Mutating a minibinder against a transcriptional regulator

The binder covers a mostly helical surface of its target, a transcriptional regulator. Charged and polar residues near the target's N-terminus lie beside a stretch rich in phenylalanine, tyrosine and leucine, with acidic residues toward the C-terminus.

Target sequence: MKELTKAEEQVMQILWQLGQGFVKDILDQLPEPKPAYNTVSTIVRILEKKGFVGYKAYGKTHEYYPLIARDDYRHFYLKNFMAGYFGGSLKRLVSFFAKEENMDLKELEEMLKHVKEDLNNPEDE

Starting binder, 65 residues: LLERIIRIYTARLPPRPDEDEDDAGYEPYVALVKEDGKWYLYIWFQDANGNVVGQERYPLAYILQ

A model of the two together, with the target as the first chain:
């Protein structure tokens, strides 16, 4: 799976929300100030080249839809974020916050241990 | 009952060395947040105007998967 720029991700988030859409439909969902139509069209073509979207032809226009599930992208994104900023290391993440926020490193490691136990035993309320 | 946030640890990150030039001007942020007895990792970006962009929230357990 290829990485997305922030603009590319923004368009993908809208397509996952819509399920499918034309460039106009995507543009309508973007926050103000909106980019130009041709900017969104270019982004969608980049996403197609990256394998993130497919399309169905309706005359001269294309209706786009995601080829990559949002949850699959979110796992990939988290993995790449951790690799890029923390060397893929939970301990580096923890150490970063301990330095920045005066957290006890042992306290944070024990909390993460507890979180691991909670994977299969979620708390109600 | 209202959701309770007990602890927040927030930090700004430096740009990645291999950052795409199209992403210039977005500042990455990360937070560890304890909400109702569970820990979460928040990841987001802010543009030059301070607007939040691309916010994602993960149960901290996701890092262990």

All structures and effects on binding here are computed, not measured. Each mutant is built from and compared with the reference, the best binder so far. Mutations always belong to the binder, and target residues are identified as such.

1. Problem: Can Y58F/Q65E out-bind the starting design? Solution: No, a tie is predicted, and the reference stays. Without a hydroxyl, binder Phe58 loses the hydrogen bond to the backbone of target Arg74, but still lies against target Arg74 and Leu78 and adds Tyr77. The binder's terminal Glu65 settles onto target Leu119. The extra packing may offset the lost bond.

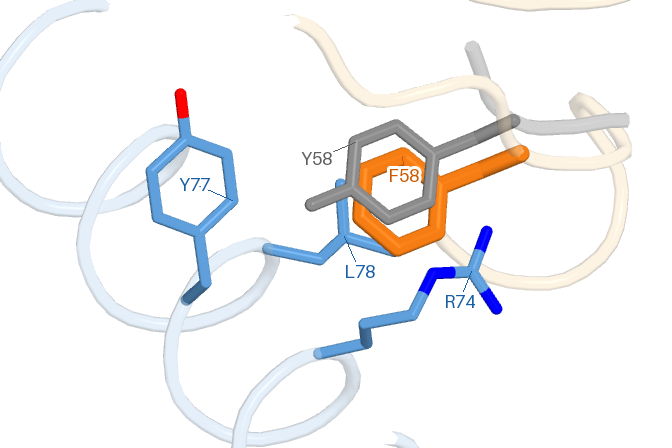
Y58F beside target Arg74, Tyr77 and Leu78, with the old side chain gray, the new one orange and target residues blue. In every panel, a dashed line is a polar contact in that particular model; the text counts only contacts that most of the models share.

2. Problem: Would R16E/F45S/R57A be worth keeping? Solution: Not especially; predicted binding barely changes. Binder loop residue 16 trades its salt bridge with target Glu3, now a nearby like charge, for one with target Lys6, and hydrogen-bonds to target Tyr77. Binder Ser45 still meets that lysine. Binder Ala57 keeps its bond to target Arg74, which runs through the binder's backbone and needs no long side chain.

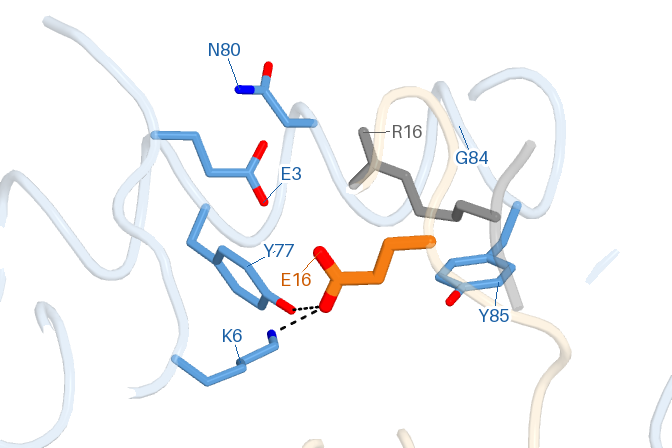
R16E among target Glu3, Lys6, Tyr77 and Tyr85.

3. Problem: Does Y9V/L32P improve binding? Solution: No, a large regression is predicted, with no reliable placement on the target. In the reference, binder strand residues Tyr9 and Leu32 both rest on target Phe97. Valine has less reach, and proline lacks the backbone NH used in strand pairing, so either the interface or the fold may suffer.

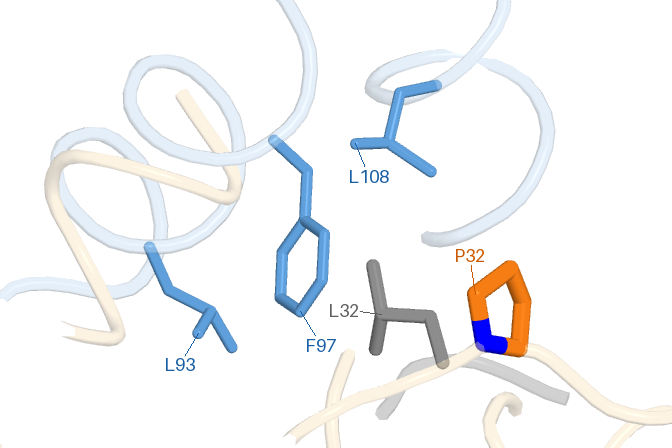
L32P laid onto the reference pose, near target Leu93, Phe97 and Leu108.

4. Problem: Can Y9S/L13F out-bind the reference? Solution: No, it is predicted to fall short. Binder Tyr9 spans target Phe97, Glu101 and Met103, whereas serine holds no lasting contact. In the following binder loop, Phe13 keeps target Tyr85, Phe86 and Phe96 but loses Phe81. Removing the tyrosine ring is a plausible cause, though neither mutation is tested alone.

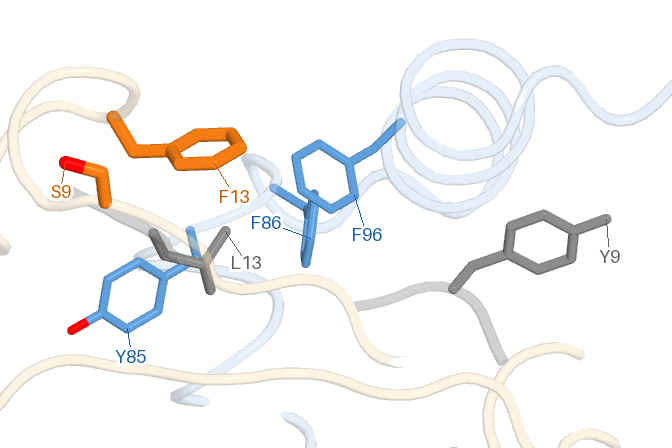
L13F and Y9S with target Tyr85, Phe86 and Phe96, the old binder laid onto the new pose.

5. Problem: If D23E/E56V were adopted, would it help? Solution: Not especially; modelled binding hardly moves. Binder loop residue Glu23 preserves the salt bridge to target Lys6. On the binder's fifth strand, Val56 gives up salt bridges to target Arg70 and Arg74, but also removes a negative charge beside target Glu9. These effects may cancel.

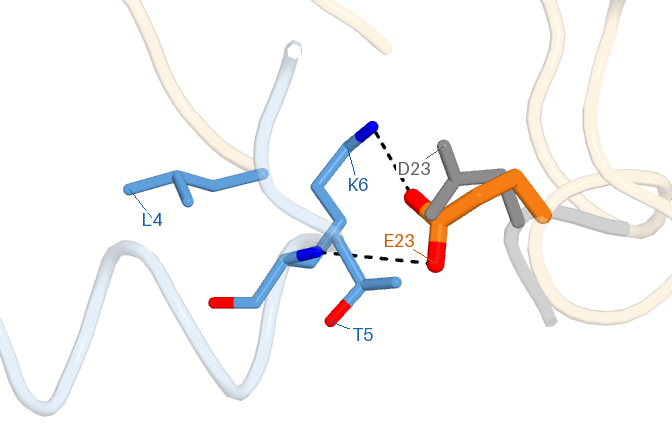
D23E beside target Leu4, Thr5 and Lys6.

6. Problem: Is P28I/A61E an improvement? Solution: No, predicted binding is far worse, and the complex has no trustworthy arrangement. In the reference, binder Pro28 touches target Tyr85, and binder Ala61 touches target Leu119. Isoleucine might distort the strand, or glutamate might put a charge against the leucine, but there are no dependable new contacts to check.

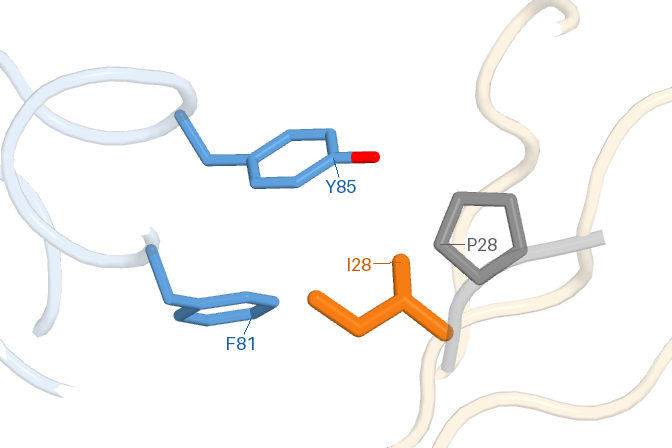
P28I laid onto the reference pose, beside target Phe81 and Tyr85.

7. Problem: Can A11V/K38R out-bind the reference? Solution: Yes, it is predicted to, and it becomes the reference. On the binder's first strand, Val11 keeps target Phe96 and Phe97 and extends to Glu100 and Glu101. Binder residue 38 shifts from brushing target Glu123 to brushing Asp118. Valine's extra methyl groups probably fill space usefully, although the arginine may share the credit.

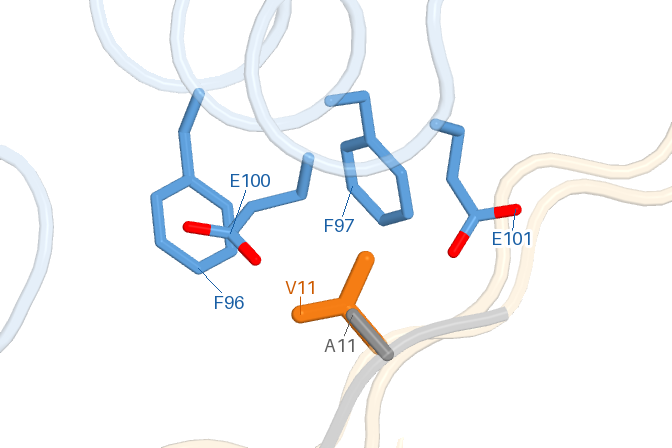
A11V with target Phe96, Phe97, Glu100 and Glu101.

8. Problem: Would I43M/I63P be worth adopting? Solution: No, computed binding declines sharply. Binder strand residue Met43 keeps target Tyr77 and Phe81 and adds Leu78. In the binder's helix, however, Pro63 loses isoleucine's hold on target Leu78, Met82 and Leu90. Vacating this hydrophobic patch, perhaps while disrupting the helix, is the likelier cause.

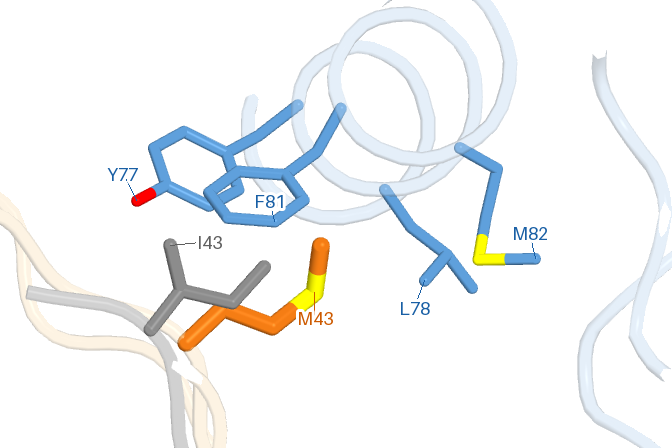
I43M among target Tyr77, Leu78, Phe81 and Met82.

9. Problem: Does V30A/E56R/Y58F represent an improvement? Solution: No; predicted binding is neither better nor worse. Binder Arg56 turns the like-charge approach to target Glu9 into a salt bridge and leans on target Tyr77. Meanwhile, binder Ala30 scarcely reaches target Phe81 and Phe97, and binder Phe58 loses its hydrogen bond. A gain may be masked by those losses.

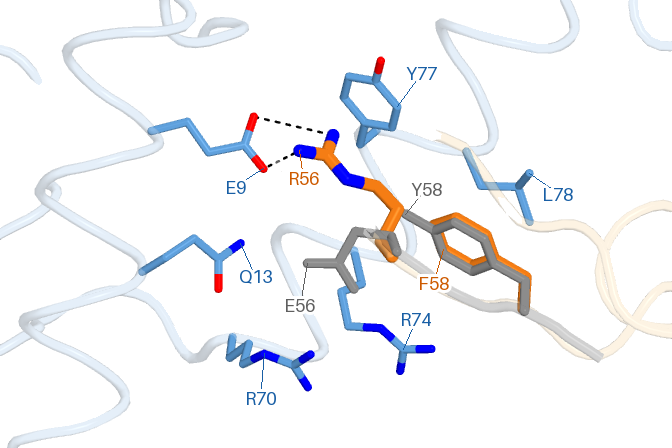
E56R and Y58F with target Glu9, Arg70, Arg74, Tyr77 and Leu78.

10. Problem: Can Y9K/D22L/Y58W out-bind the reference? Solution: No, the prediction puts it far behind. Binder Lys9 retains target Glu101 but loses Phe97, Met103 and a hydrogen bond to Glu107. Binder Trp58 adds target Tyr77 but drops the bond to the target's Arg74 backbone. Binder Leu22 remains peripheral, while its neighbor Asp23 loses the salt bridge to target Lys6. Any of these could contribute.

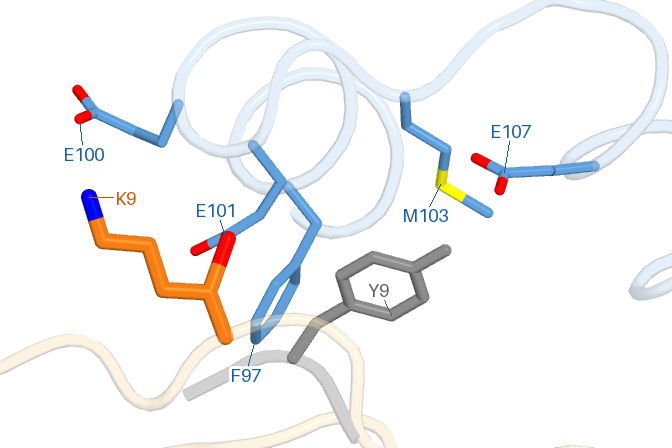
Y9K near target Phe97, Glu101, Met103 and Glu107.

11. Problem: Would D22E/Y40R/E56R be worth keeping? Solution: Yes, predicted binding improves, and all three mutations enter the reference. Binder Arg56 again pairs with target Glu9 and lies on target Tyr77, this time with binder Val30 and Tyr58 intact. Binder Glu22 only grazes target Thr5, and binder Arg40 has no stable partner here. The contacts point to the charge reversal at 56 without isolating it.

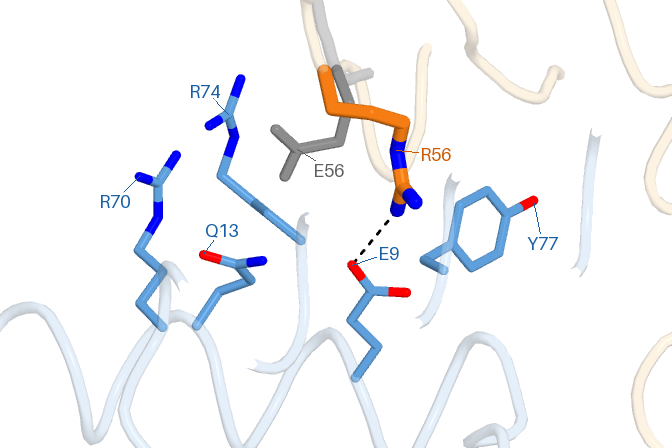
E56R among target Glu9, Gln13, Arg70, Arg74 and Tyr77.

12. Problem: Does R7H/L13I improve binding? Solution: No, a regression is predicted. Arg7, on the binder's first strand, forms a salt bridge with target Glu107, which the shorter, mostly neutral histidine hardly reaches. Binder Ile13 keeps leucine's aromatic partners. The lost charge pair seems responsible, though isoleucine's different branching could matter too.

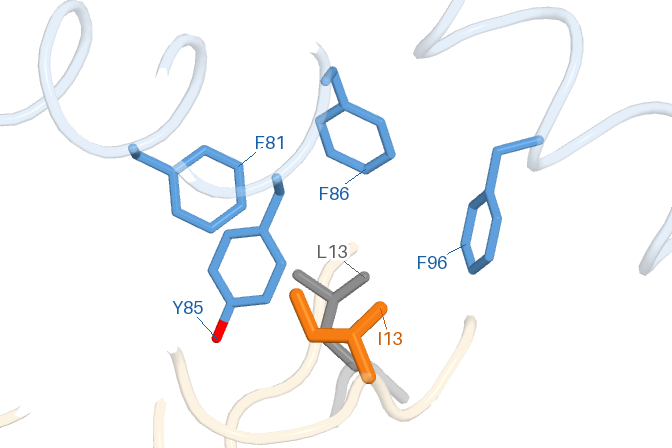
L13I with target Phe81, Tyr85, Phe86 and Phe96.

13. Problem: Can L41A/Y58L out-bind the reference? Solution: No, its modelled binding falls far short. Binder Ala41 no longer reaches target Leu93. Binder Leu58 meets target Leu78 and Met82 but abandons Arg74, hydrogen bond included. Shrinking both strand residues probably leaves the sheet fitting poorly against the target's helices.

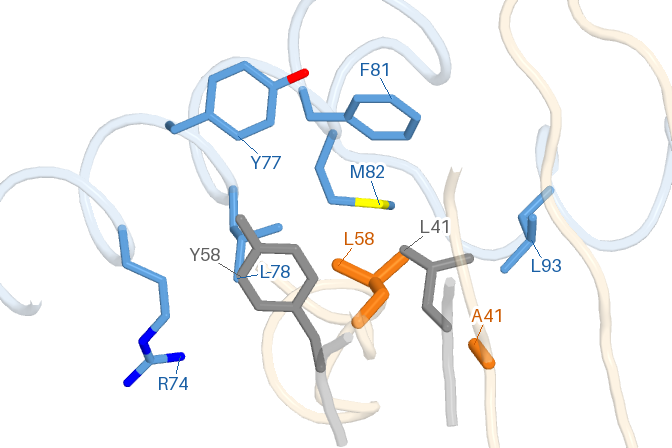
Y58L and L41A with target Arg74, Leu78, Met82 and Leu93.

14. Problem: If K34L/Y62E were adopted, would it be worth keeping? Solution: Yes, computed binding improves, making this the reference. In the binder's helix, Glu62 stays against target His75 and Leu78 and hydrogen-bonds to the histidine, a suitable partner for a carboxylate. The backbone of binder Ile63 gains a bond to target Lys79. Binder Leu34 sits off the interface, so any contribution from it is probably indirect.

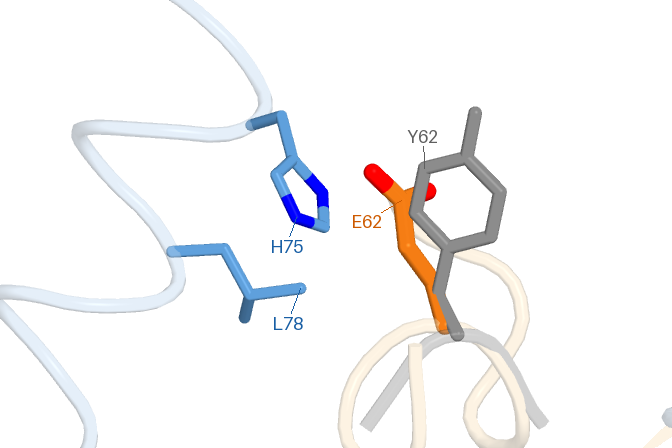
Y62E beside target His75 and Leu78.

15. Problem: Is A61S/I63V an improvement? Solution: No; expected binding stays level. Binder Ser61 keeps target Asp118 and Leu119 and adds Val115. Binder Val63 still covers target Leu78, Met82 and Leu90, while the backbone bond to target Lys79 passes to binder Gln65. The helix appears to accommodate these modest changes together.

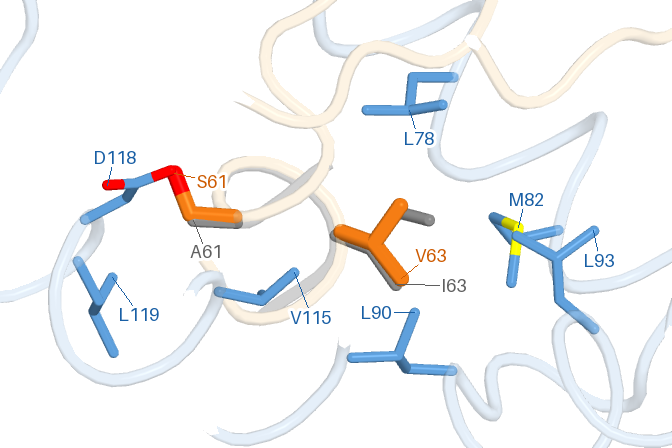
I63V and A61S with target Leu78, Met82, Leu90, Val115, Asp118 and Leu119.

16. Problem: Can Y58F/I63V out-bind the reference? Solution: No, it falls short in the prediction. Both residues keep their packing partners, but the hydrogen bonds to target Arg74 and Lys79 disappear, while binder Arg56 gains one to target Tyr77. Each mutation has appeared in a tie, suggesting that small costs add up or were offset by other mutations.

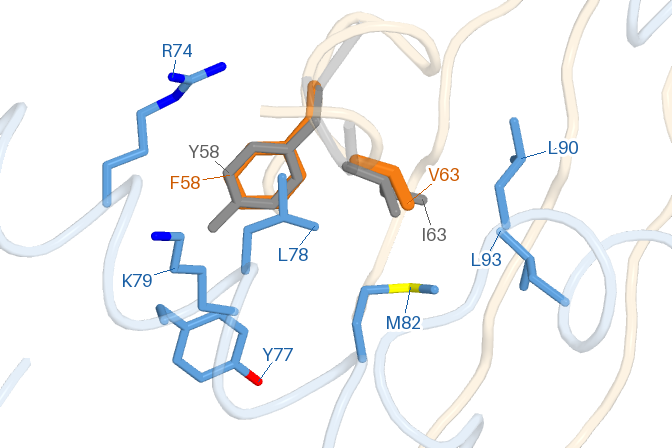
I63V and Y58F with target Arg74, Leu78, Lys79, Met82 and Leu90.

17. Problem: Would R38N/E62V be worth adopting? Solution: No, predicted binding declines. In the current reference, binder Arg38 makes a salt bridge with target Asp118 and bonds to the backbone of target Asn121; asparagine does neither. Binder Val62 loses target His75, and the neighboring backbone bond to target Lys79 goes too. The loss of these polar links probably explains the decline.

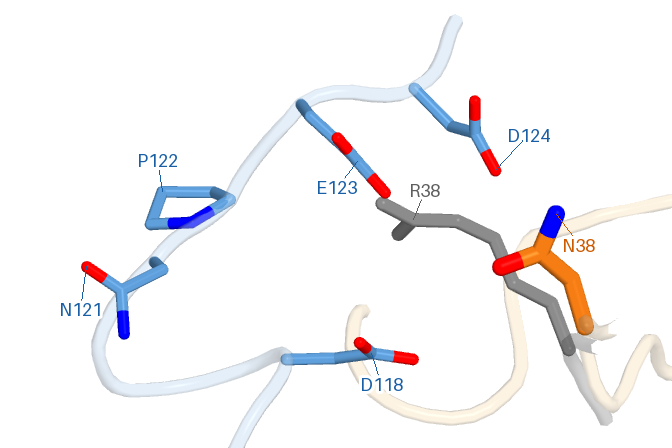
R38N near target Asp118, Asn121 and Glu123.

18. Problem: Does E22L/R56Y improve binding? Solution: No, it is modelled as a regression. Binder Tyr56 packs broadly and hydrogen-bonds to target Glu9 and Gln13, but cannot form arginine's salt bridge. Binder Leu22 removes a like charge near target Glu8, yet its loop loses contact with target Thr5 and brings like charges near target Glu3 and Lys6. Charge matching may matter more here than added packing.

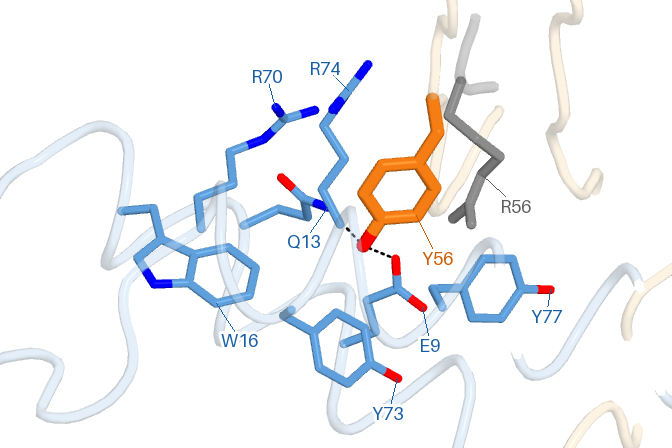
R56Y among target Glu9, Gln13, Arg70, Tyr73, Arg74 and Tyr77.

19. Problem: Can T10I/G54S/Y58F out-bind the reference? Solution: No, weaker binding is predicted. Binder Ile10, on a strand, and Ser54, in a loop, only skim the target. Binder Phe58 again forfeits the bond to target Arg74. Elsewhere, binder Tyr9 stops resting on target Glu107, and the backbone bond to target Lys79 is lost. The contacts do not single out a responsible mutation.

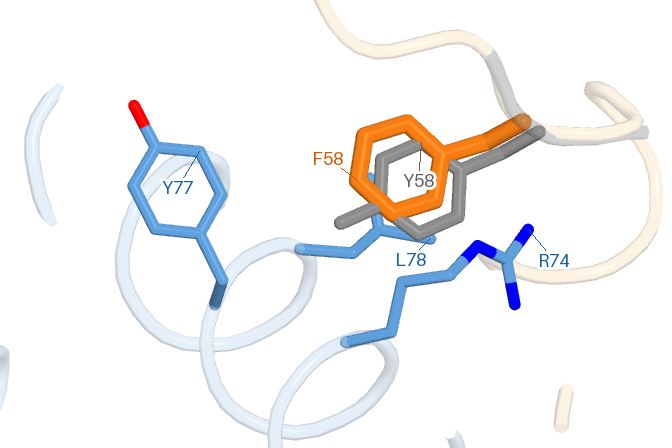
Y58F with target Arg74, Tyr77 and Leu78.

The best design is mutant 14, which carries A11V/D22E/K34L/K38R/Y40R/E56R/Y62E and is predicted to bind far better than the start. Its interface is modelled with confidence and includes a salt bridge from binder Arg40 to target Glu123.

Final sequence: LLERIIRIYTVRLPPRPDEDEEDAGYEPYVALVLEDGRWRLYIWFQDANGNVVGQRRYPLAEILQ

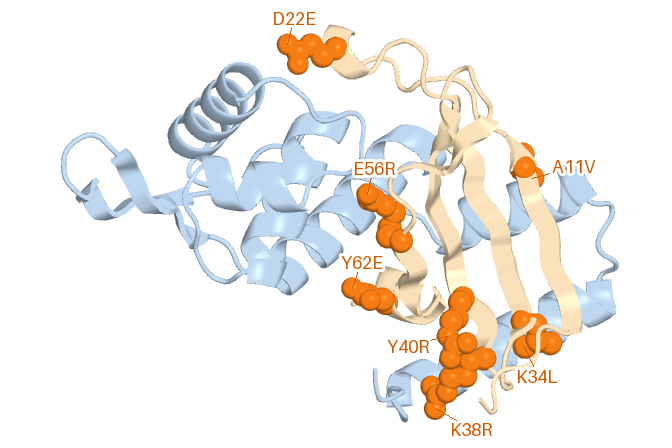
The final complex, with the target pale blue, the binder pale orange and side chains that differ from the start as orange spheres.

Against this target, the predictions favor a well-filled hydrophobic center. Binder Tyr9, Val11, Leu13 and Leu32 cover the aromatic surface around target Phe96 and Phe97, while binder Leu41, Tyr58 and Ile63 meet the leucine-rich patch of target Leu78, Leu90 and Leu93. Tyrosine is the safest choice at binder position 58, since it both packs and bonds to the target's backbone; mutants with phenylalanine there only tie or lose.

Around that center, the predictions favor complementary polar groups: binder arginines at 7, 38, 40 and 56 facing target Glu107, Asp118, Glu123 and Glu9 respectively, and binder Glu62 facing target His75. Because the mutations come in groups, these individual preferences remain inferences. The changes to avoid appear to be proline at binder positions 32 and 63, loss of the ring at 9, shrinking 41 and 58 together, and combining isoleucine at 28 with glutamate at 61.